# Designing a nanobody against a cupin domain: lecture notes

## The target and its site

The target is a cupin domain-containing protein from Burkholderiaceae. Cupins are compact proteins built around a β-barrel.

Target sequence: MGLVTVDDRQRYAIDARDWMPMKIGEAALPGFFWIPVSGDESGAWASYWMKLEPGARSVMHRHGATELLLILEGVFSDADGADYHAGEVVTYAAGSTHSSYSATGCIVLVVTAADSRVAA

The site combines several surfaces. Acidic residues (D7, D8, D18, D40, E41, D115) lie near basic ones (R9, R11, R17, K23, R117). Between them are the nonpolar or aromatic side chains of M20, M22, W34, P36, V37, A46 and Y48. A binder here must satisfy charge and also cover greasy surface.

The binder is a nanobody, a single antibody domain that usually makes contact through three loops, CDR1 to CDR3. Residues are numbered sequentially along each chain, not by an antibody scheme.

Starting binder: EVKLVESGGGLVQPGGSLRLSCAASGSNSRFHYTGWYRQTPGKQRDLVADISIGGRKKYGDSVKGRFTISRDNTKNTVYLQMNSLKPEDTAVYYCYGWNVFSGKYWGQGTQVTVSS

Computed backbone of the complex, before any changes:
Amino acid sequence: MGLVTVDDRQRYAIDARDWMPMKIGEAALPGFFWIPVSGDESGAWASYWMKLEPGARSVMHRHGATELLLILEGVFSDADGADYHAGEVVTYAAGSTHSSYSATGCIVLVVTAADSRVAA
Amino acid sequence: EVKLVESGGGLVQPGGSLRLSCAASGSNSRFHYTGWYRQTPGKQRDLVADISIGGRKKYGDSVKGRFTISRDNTKNTVYLQMNSLKPEDTAVYYCYGWNVFSGKYWGQGTQVTVSS
């Protein structure tokens, strides 16, 4: 049984200087920012930090794959009035649609199937 | 639009050194992985080196100990220091980056020629 070495692990922490504006296609999502975390180059999955500024709201969008969100701070809300708080996890099935927002702002970890948009 | 711009290629004698740079710009130009592949005519692109956003480095077997990849996050630039160059290192070197929104993206390539 092999033990984990320093070369087998990676630490990730948010550095506020790394936030990039989020886009869907060419359309900017005002108040949404992201930082890449880990992912699989083969396209099986990826993860990233996501930040919503207070009052940020997305347009209605469809999930191409199952998506998992872990709320790290603040409140993440769906347009139907559901609120998710720090420590909570919410998942969205592939093919689902919603719009989301945060009145107070929030930071979340997102994990989703990656690269399915680039695999033809 | 994501842009990857390579520089630093050229002609060098065996045993010499070159340093390649790859600057990334544009929206969504931060990558989960970035680095270099190289290609000789008639062959597939081979991994030379890459670096993850968390700093883990990976090298192709033929360049271990001679090439070093590094990243300057403030300039969004990745460097490849190539030492002890050999004629078999002659190739077009392509910068690449990958993230969940852009997928895999390639630069235009820069020629490295190792010849006496």
């Amino acid at each position: 049984m092999g033990l984990v070495t320093v070369d087998d692990r990676q630490r990730y922490a948010i550095d506020a200087r790394d936030w990039m504006p989020m886009k869907i296609g060419e359309a900017a999502l005002p108040g949404f920012f992201w930082i890449p975390v880990s992912g699989d180059e083969s396209g099986a999955w990826a993860s990233y930090w996501m930040k919503l500024e207070p009052g940020a709201r997305s347009v209605m969008h469809r999930h191409g794959a199952t998506e998992l969100l872990l709320i790290l701070e603040g409140v993440f809300s769906d347009a139907d009035g559901a609120d998710y708080h720090a420590g909570e996890v919410v998942t969205y099935a592939a093919g689902s649609t919603h719009s989301s927002y945060s009145a107070t702002g929030c930071i979340v970890l997102v994990v989703t199937a990656a690269d399915s948009r680039v695999a033809a | 639009e994501v842009k990857l711009v390579e520089s630093g290629g050229g002609l060098v004698q065996p045993g010499g050194s070159l340093r390649l740079s790859c600057a990334a710009s544009g929206s969504n130009s931060r990558f989960h992985y970035t680095g270099w592949y190289r290609q000789t005519p008639g062959k597939q692109r081979d991994l030379v080196a890459d670096i993850s956003i968390g700093g883990r480095k990976k090298y192709g077997d033929s360049v271990k100990g001679r090439f070093t990849i590094s990243r300057d996050n403030t300039k969004n630039t990745v460097y490849l220091q190539m030492n002890s160059l050999k004629p078999e290192d002659t190739a077009v070197y392509y910068c690449y980056g990958w993230n969940v929104f852009s997928g895999k993206y390639w630069g235009q390539g820069t020629q490295v020629t190792v010849s006496s």

No laboratory measurement supports the structures or the outcomes below; all are computed. The model could not place the starting binder reliably on the target. Each variant is compared with the reference, the best design so far.

## 1. R30F + F31L

Both edits are in CDR1 of the binder: an arginine becomes phenylalanine, and the neighbouring phenylalanine becomes leucine. Once this variant is considered, binding is expected to decrease relative to the reference. Neither design has a trustworthy placement, so contacts cannot explain the loss. R30F does remove a positive charge facing a site with many acids, but that is only a possible factor. The reference stays as it was.

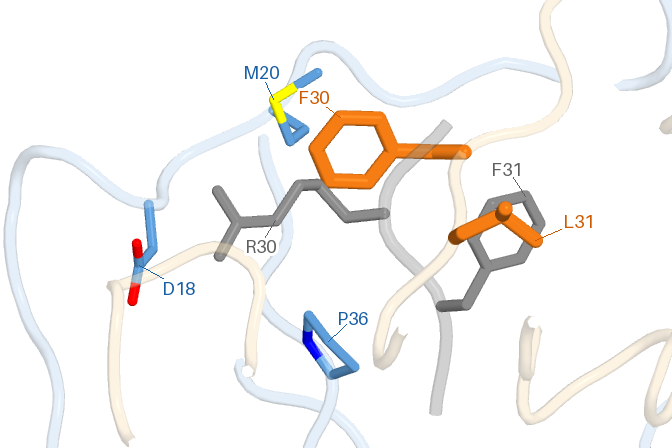
Close-up of R30F + F31L near target residues D18, M20 and P36, with the old side chains gray, the new ones orange and the target blue. Throughout, dashed lines are the polar contacts of just the one model drawn; the discussion ignores those that don't recur across predictions.

## 2. Y33Q + S102Y

Y33Q swaps an aromatic side chain for an amide in CDR1, and S102Y puts an aromatic ring in CDR3. Variant Y33Q + S102Y, scored against the target: a predicted gain in affinity. The model now places the binder, with Q33 hydrogen-bonded to target E41 and Y102 only grazing D115. The amide probably suits the acidic E41, though the two edits were not separated. Both are carried into the reference.

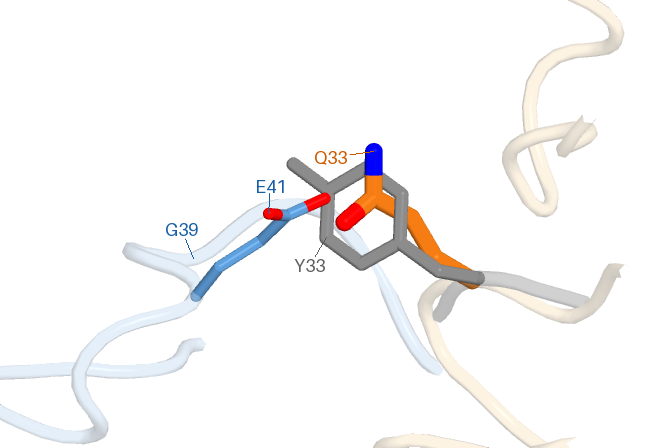
Close-up of Y33Q with target residues G39 and E41.

## 3. N28D + F31Y + K58N

In the reference, the side chain of N28 (CDR1) hydrogen-bonds to the backbone of target K23 and rests against W34. F31 touches P36 lightly, and K58 (CDR2) forms a salt bridge with E41. When N28D, F31Y and K58N are introduced together, predicted binding is greatly weakened. The variant has no reliable placement, so all three sets of contacts go unsupported. K58N gives up the charge that paired with E41, a likely cost, but the edits cannot be ranked against each other. The reference is unchanged.

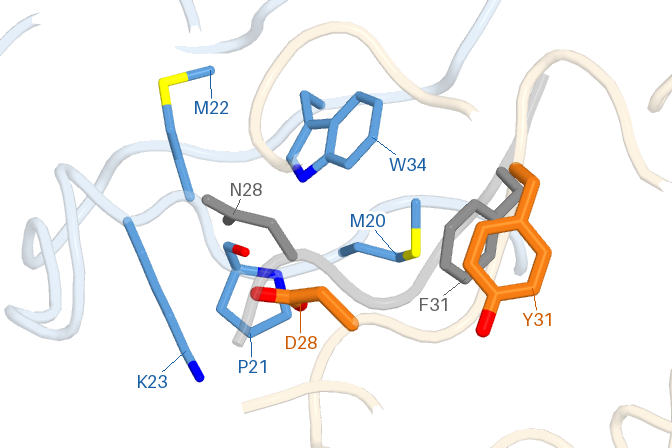
Close-up of N28D and F31Y with target residues M20, P21, M22, K23 and W34.

## 4. S27E + N28M + F101H

The S27E + N28M + F101H variant was scored against the reference, and its predicted binding was judged far worse. Before the edits, S27 hydrogen-bonded to target K23 and lay against it, N28 held the K23 backbone and touched W34, and F101 (CDR3) covered M22 and W34. Afterwards the model finds no dependable arrangement. Histidine is more polar than phenylalanine and probably suits the M22 and W34 surface less well, but the loss belongs to the trio. The reference stands.

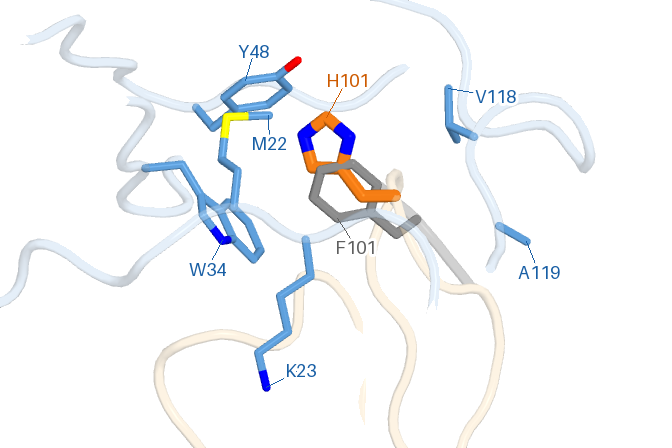
Close-up of F101H with surrounding target residues including M22, K23, W34 and Y48.

## 5. S27D + R30F + W98K

If S27D, R30F and W98K were made together, binding would probably be severely compromised. In the reference, S27 bonds to K23. R30 forms a salt bridge with D18, hydrogen-bonds to its backbone, and lies along M20, W34 and P36. W98 (CDR3) spreads over G39, D40, E41, A46 and A114. None of this is reliably retained. Lysine could in principle attract D40 and E41, but it lacks tryptophan's broad aromatic surface, which may matter more here. The reference does not change.

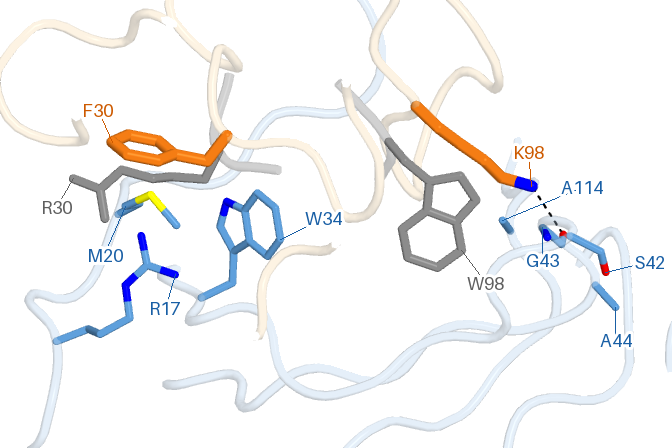
Close-up of W98K and R30F with target residues including R17, M20, W34 and A114.

## 6. R30A

This single edit cuts the CDR1 arginine down to a methyl group. Once the R30A variant is considered, binding is expected to decrease relative to the reference. R30 had made a salt bridge with target D18 and contacts with M20, W34 and P36; with alanine, the placement is no longer reliable. Losing the positive charge opposite D18 is a reasonable explanation. R30 is kept.

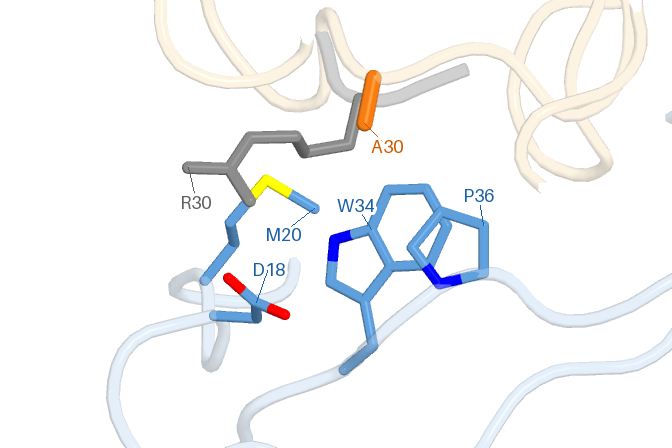
Close-up of R30A with target residues D18, M20, W34 and P36.

## 7. D50L + N99Y + Y102F

Variant D50L + N99Y + Y102F, scored against the target: no clear change in predicted affinity. D50 (CDR2) had sat near E41, a like charge, and L50 makes no steady contact. In CDR3, Y99 reaches M20 and P36 as well as the W34 that N99 already touched, while F102 meets M22, W34 and Y48 where Y102 had only grazed D115.

The binder also shifts. S29 gains a side-chain hydrogen bond to the D18 backbone and, like S27, a contact with M20. N28 loses its K23 and W34 contacts, and R30 its contact with M20. Gains and losses may roughly cancel. The edits are not carried forward.

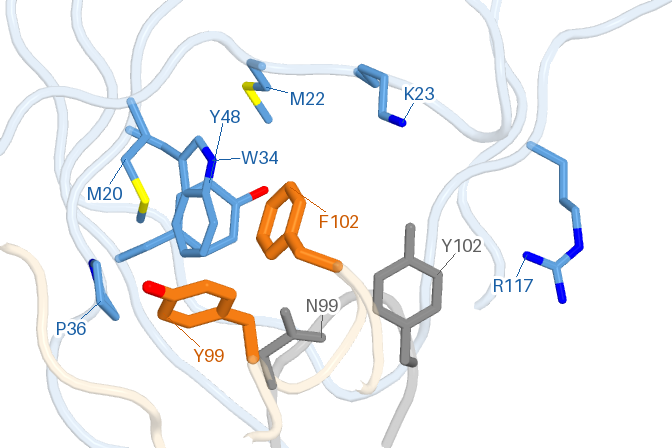
Close-up of N99Y and Y102F with target residues including M20, M22, W34, P36 and Y48.

## 8. S27Q + R56Y

When S27Q and R56Y are introduced into the reference, predicted binding to the target is weakened. S27 had bonded to K23, and the side chain of R56 (CDR2) had hydrogen-bonded to the backbone of D7 while resting on Q10. The variant cannot be placed dependably. Tyrosine lacks arginine's positive charge, a probable disadvantage beside D7 and D8, although S27Q may share the blame. The reference stays.

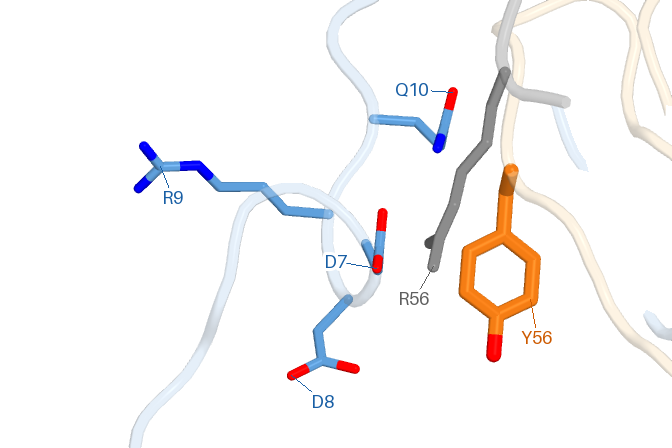
Close-up of R56Y with target residues D7, D8, R9 and Q10.

## 9. I53S

The I53S variant was scored against the reference, and its predicted binding was judged better. In CDR2, I53 had made nonpolar contacts with target Y12, P36 and V37. S53 still touches P36, and its side chain now hydrogen-bonds to the backbone of P36 and V37. Elsewhere, N73 gains a hydrogen bond to D18, while the K58 salt bridge with E41 and a backbone bond between V100 and S116 disappear. The small hydroxyl side chain probably pays for itself through the new polar contacts. S53 joins the reference.

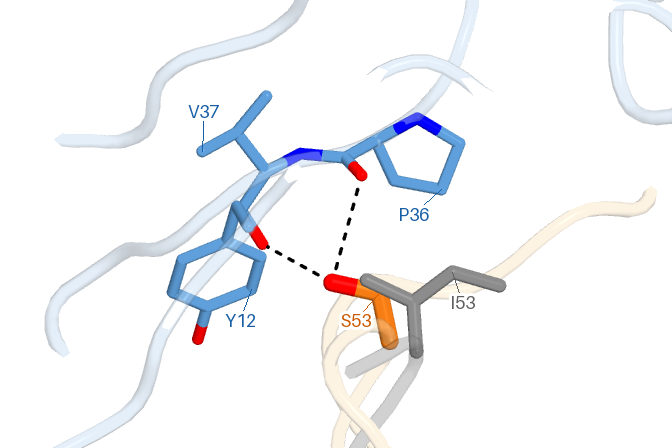
Close-up of I53S with target residues Y12, P36 and V37.

## 10. S27D + G103E

If S27D and G103E were made, binding of this binder would probably be badly compromised. S27 had bonded to K23, and G103 (CDR3) had only brushed D115. The variant has no reliable placement. G103E adds a negative charge near the acidic D115, so repulsion is plausible. S27D is harder to read, since an acid might be expected to suit K23. Both edits are dropped.

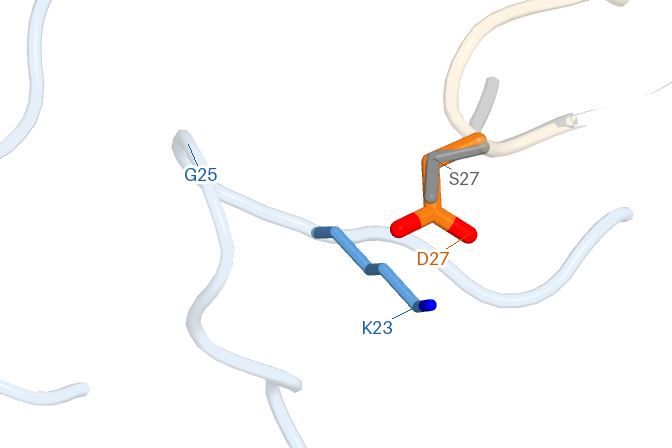
Close-up of S27D, laid onto the earlier design's pose, with target residues K23 and G25.

## 11. F31S

This edit replaces a CDR1 aromatic with a small polar residue. Once the F31S variant is considered, binding is expected to increase relative to the reference. F31 had touched target P36 only lightly, and S31 does the same, so local contacts do not explain the gain. Elsewhere, K104 picks up a salt bridge with E41, which may contribute. S31 is carried forward.

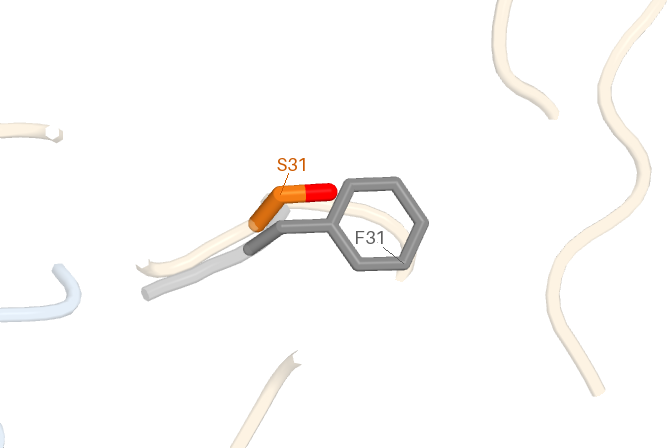
Close-up of F31S, where no target residue is close enough to be drawn.

## 12. Y102Q

Variant Y102Q, scored against the target: no clear change in predicted affinity. In the current reference, Y102 makes no steady contact with the target, and Q102 does little more than graze D115. A side chain so lightly engaged probably has little to lose or gain. Y102 remains.

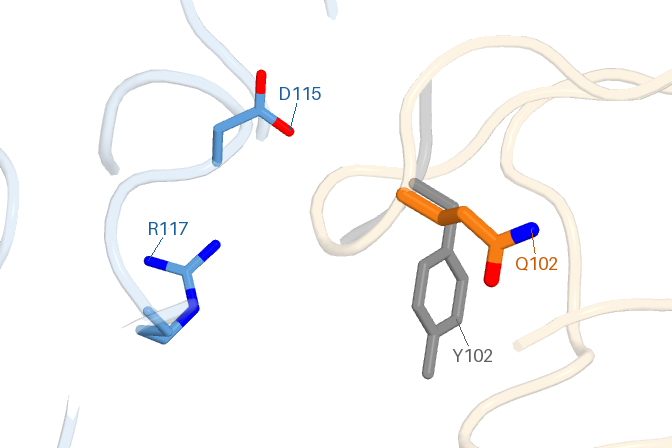
Close-up of Y102Q with target residues D115 and R117.

## 13. S27A + R30A + G55R

When S27A, R30A and G55R are introduced into the reference, predicted binding to the target is improved. A27 loses the hydrogen bond to K23 but still touches it. R30 had hydrogen-bonded through its side chain to the D18 backbone; A30 gives that up yet keeps contact with M20, W34 and P36. In CDR2, G55 had no steady contact, whereas R55 forms a salt bridge with D18. The new arginine may compensate for the one removed at 30, but the gain belongs to the combination. All three edits enter the reference.

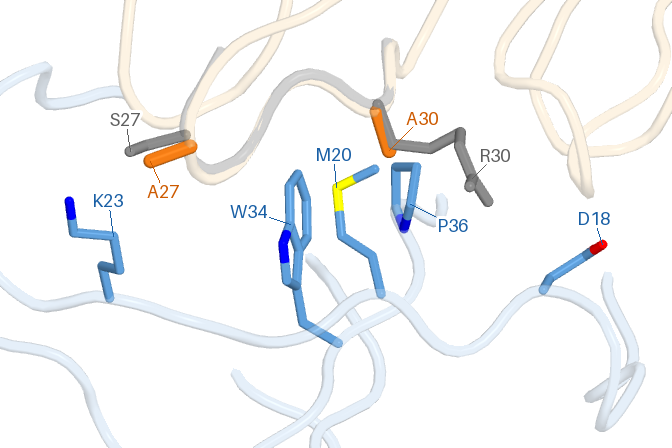
Close-up of R30A and S27A with target residues D18, M20, K23, W34 and P36.

## 14. N28D

The N28D variant was scored against the reference, and its predicted binding was judged far worse. N28 had hydrogen-bonded through its side chain to the backbone of K23 and lain against K23 and W34. The aspartate version has no dependable placement. The two side chains are nearly the same size, so the added negative charge, or the lost amide, is the likely problem. Here the edit stands alone, so the loss can be assigned to it. N28 stays.

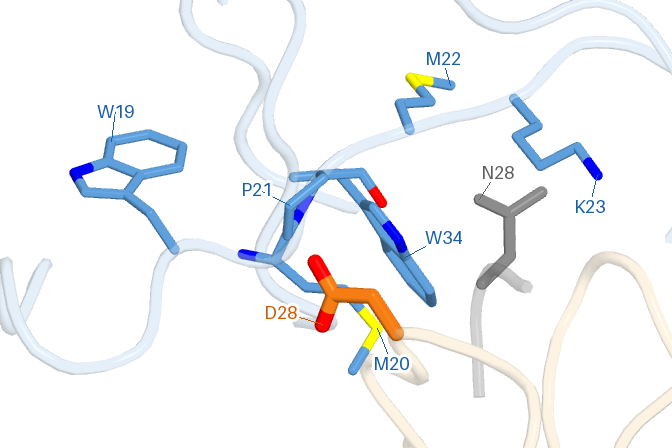
Close-up of N28D, laid onto the earlier design's pose, with target residues including M20, M22, K23 and W34.

## 15. H32Y + V100R

If H32Y and V100R were made, binding would probably be strongly compromised. Y32 (CDR1) keeps the side-chain hydrogen bond to the S47 backbone and the contacts with P36, V37 and S38, and adds W34, A46 and S47. R100 (CDR3) still meets A46 and Y48 but loses A114. Contacts from A30 to M20, N99 to W34 and F101 to Y48 also vanish. A charged arginine probably fits the largely nonpolar surroundings of V100 poorly. The reference is unchanged.

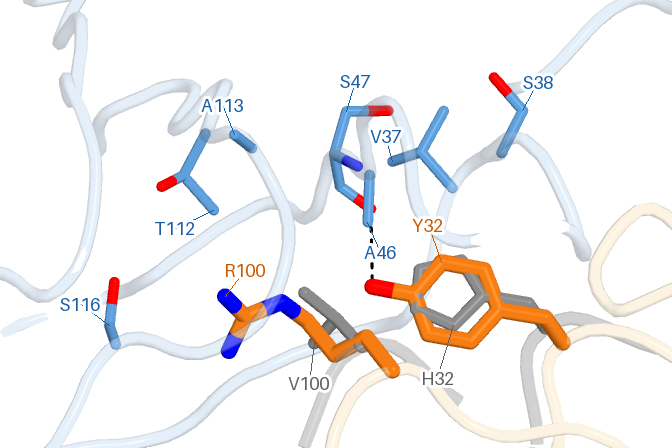
Close-up of H32Y + V100R with target residues including V37, S38, A46, S47 and S116.

## 16. R56K

Once the R56K variant is considered, binding is expected to stay level with the reference. R56 hydrogen-bonds through its side chain to the backbone of D7 and rests on Q10. K56 bonds to the backbone of V6 instead and touches both D7 and Q10. Lysine keeps the positive charge, which probably explains the tolerance. R56 is retained.

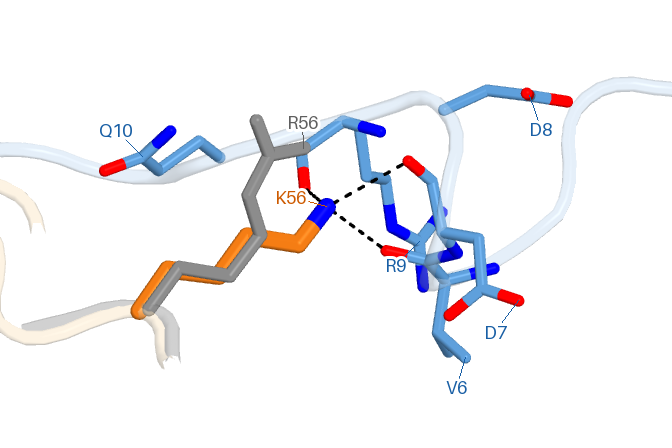
Close-up of R56K with target residues V6, D7, D8, R9 and Q10.

## 17. N28I + F101L + Y102W

Variant N28I + F101L + Y102W, scored against the target: a large predicted loss in affinity. N28 had held the K23 backbone, F101 had covered M22, W34 and Y48, and Y102 had only skimmed S116. No reliable placement remains. Isoleucine cannot replace asparagine's side-chain hydrogen bond, a likely part of the loss, though the three edits are not separated. None is kept.

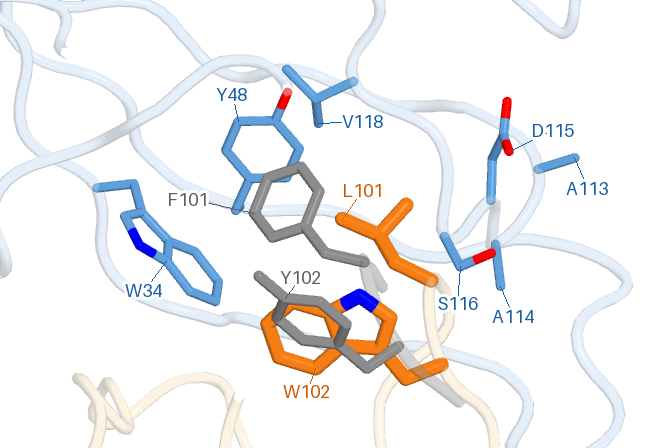
Close-up of F101L and Y102W, laid onto the earlier design's pose, with target residues including W34, Y48, A114, D115 and S116.

## 18. H32Y + V100M

When H32Y and V100M are introduced into the reference, predicted binding is weakened. Y32 keeps its bond to the S47 backbone and adds contacts with W34 and S47. M100 retains A46, Y48 and A114 and gains a backbone hydrogen bond with D115. However, N99 loses W34 and F101 loses Y48, which may outweigh the gains. The drop is smaller than with H32Y + V100R, which suggests that methionine is less harmful than arginine at 100. The reference stays.

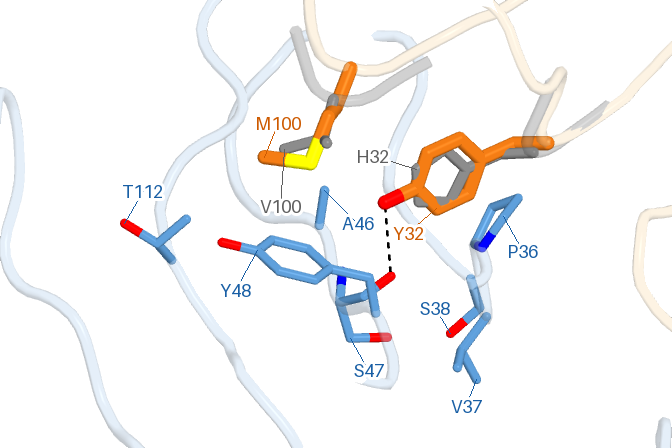
Close-up of H32Y + V100M with target residues including P36, V37, S47 and Y48.

## 19. R55E

The R55E variant was scored against the reference, and its predicted binding was judged far worse. R55 had formed a salt bridge with target D18; E55 makes no steady contact. N73 also loses its contact with D18, while W98 gains one with A46. Putting a negative charge near D18 probably replaces attraction with repulsion. R55 is kept.

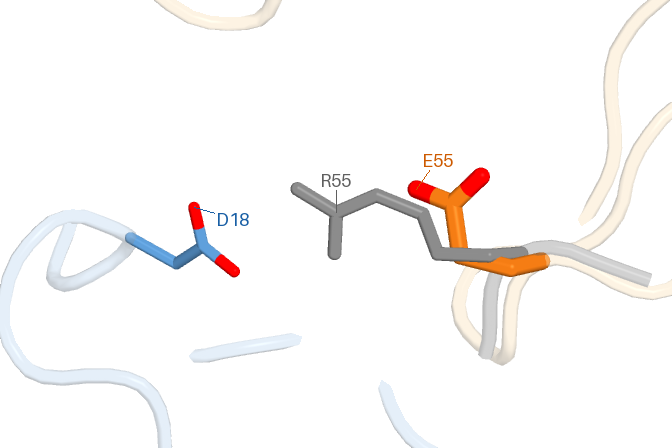
Close-up of R55E with target residue D18.

## The best design

The overall best is the reference established by S27A + R30A + G55R, which also carries Y33Q, S102Y, I53S and F31S. It is predicted to bind far better than the starting binder, and the model now places it with confidence.

Final binder: EVKLVESGGGLVQPGGSLRLSCAASGANSASHQTGWYRQTPGKQRDLVADISSGRRKKYGDSVKGRFTISRDNTKNTVYLQMNSLKPEDTAVYYCYGWNVFYGKYWGQGTQVTVSS

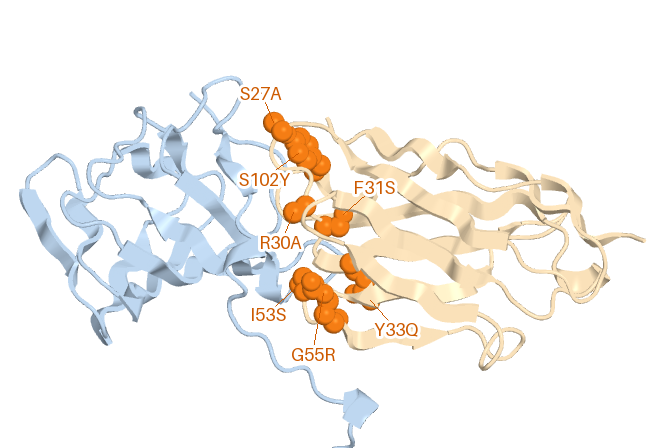
The whole final complex, with the target pale blue, the binder pale orange and the side chains that differ from the start shown as orange spheres.

## What this target wants from a binder

In CDR1, the predictions favor keeping N28, whose side chain holds the K23 backbone; aspartate alone was costly, and variants with methionine or isoleucine also lost. Position 27 seems to prefer something small and uncharged, since every variant with an acid there fell sharply, though never as a single edit. Serine is favored at 31. H32 reaches the S47 backbone, and both variants with tyrosine there lost.

In CDR2, S53 suits the P36 and V37 backbone. Position 56 wants a positive charge near D7, from arginine or lysine. D18 also favors a positive partner: R55 fills that role, and reversing its charge was costly. Alanine at 30 lost on its own but was accepted alongside R55 and A27.

In CDR3, W98 and F101 cover the surface around G39 to E41 and around M22, W34 and Y48. Their replacements lost, but always in company. V100 appears to need a modest nonpolar side chain. Position 102 is more forgiving, as glutamine left the prediction level.

Above all, the predictions advise against adding acids at 28 or 55, and against trading away the aromatic and nonpolar CDR3 contacts without a clear replacement.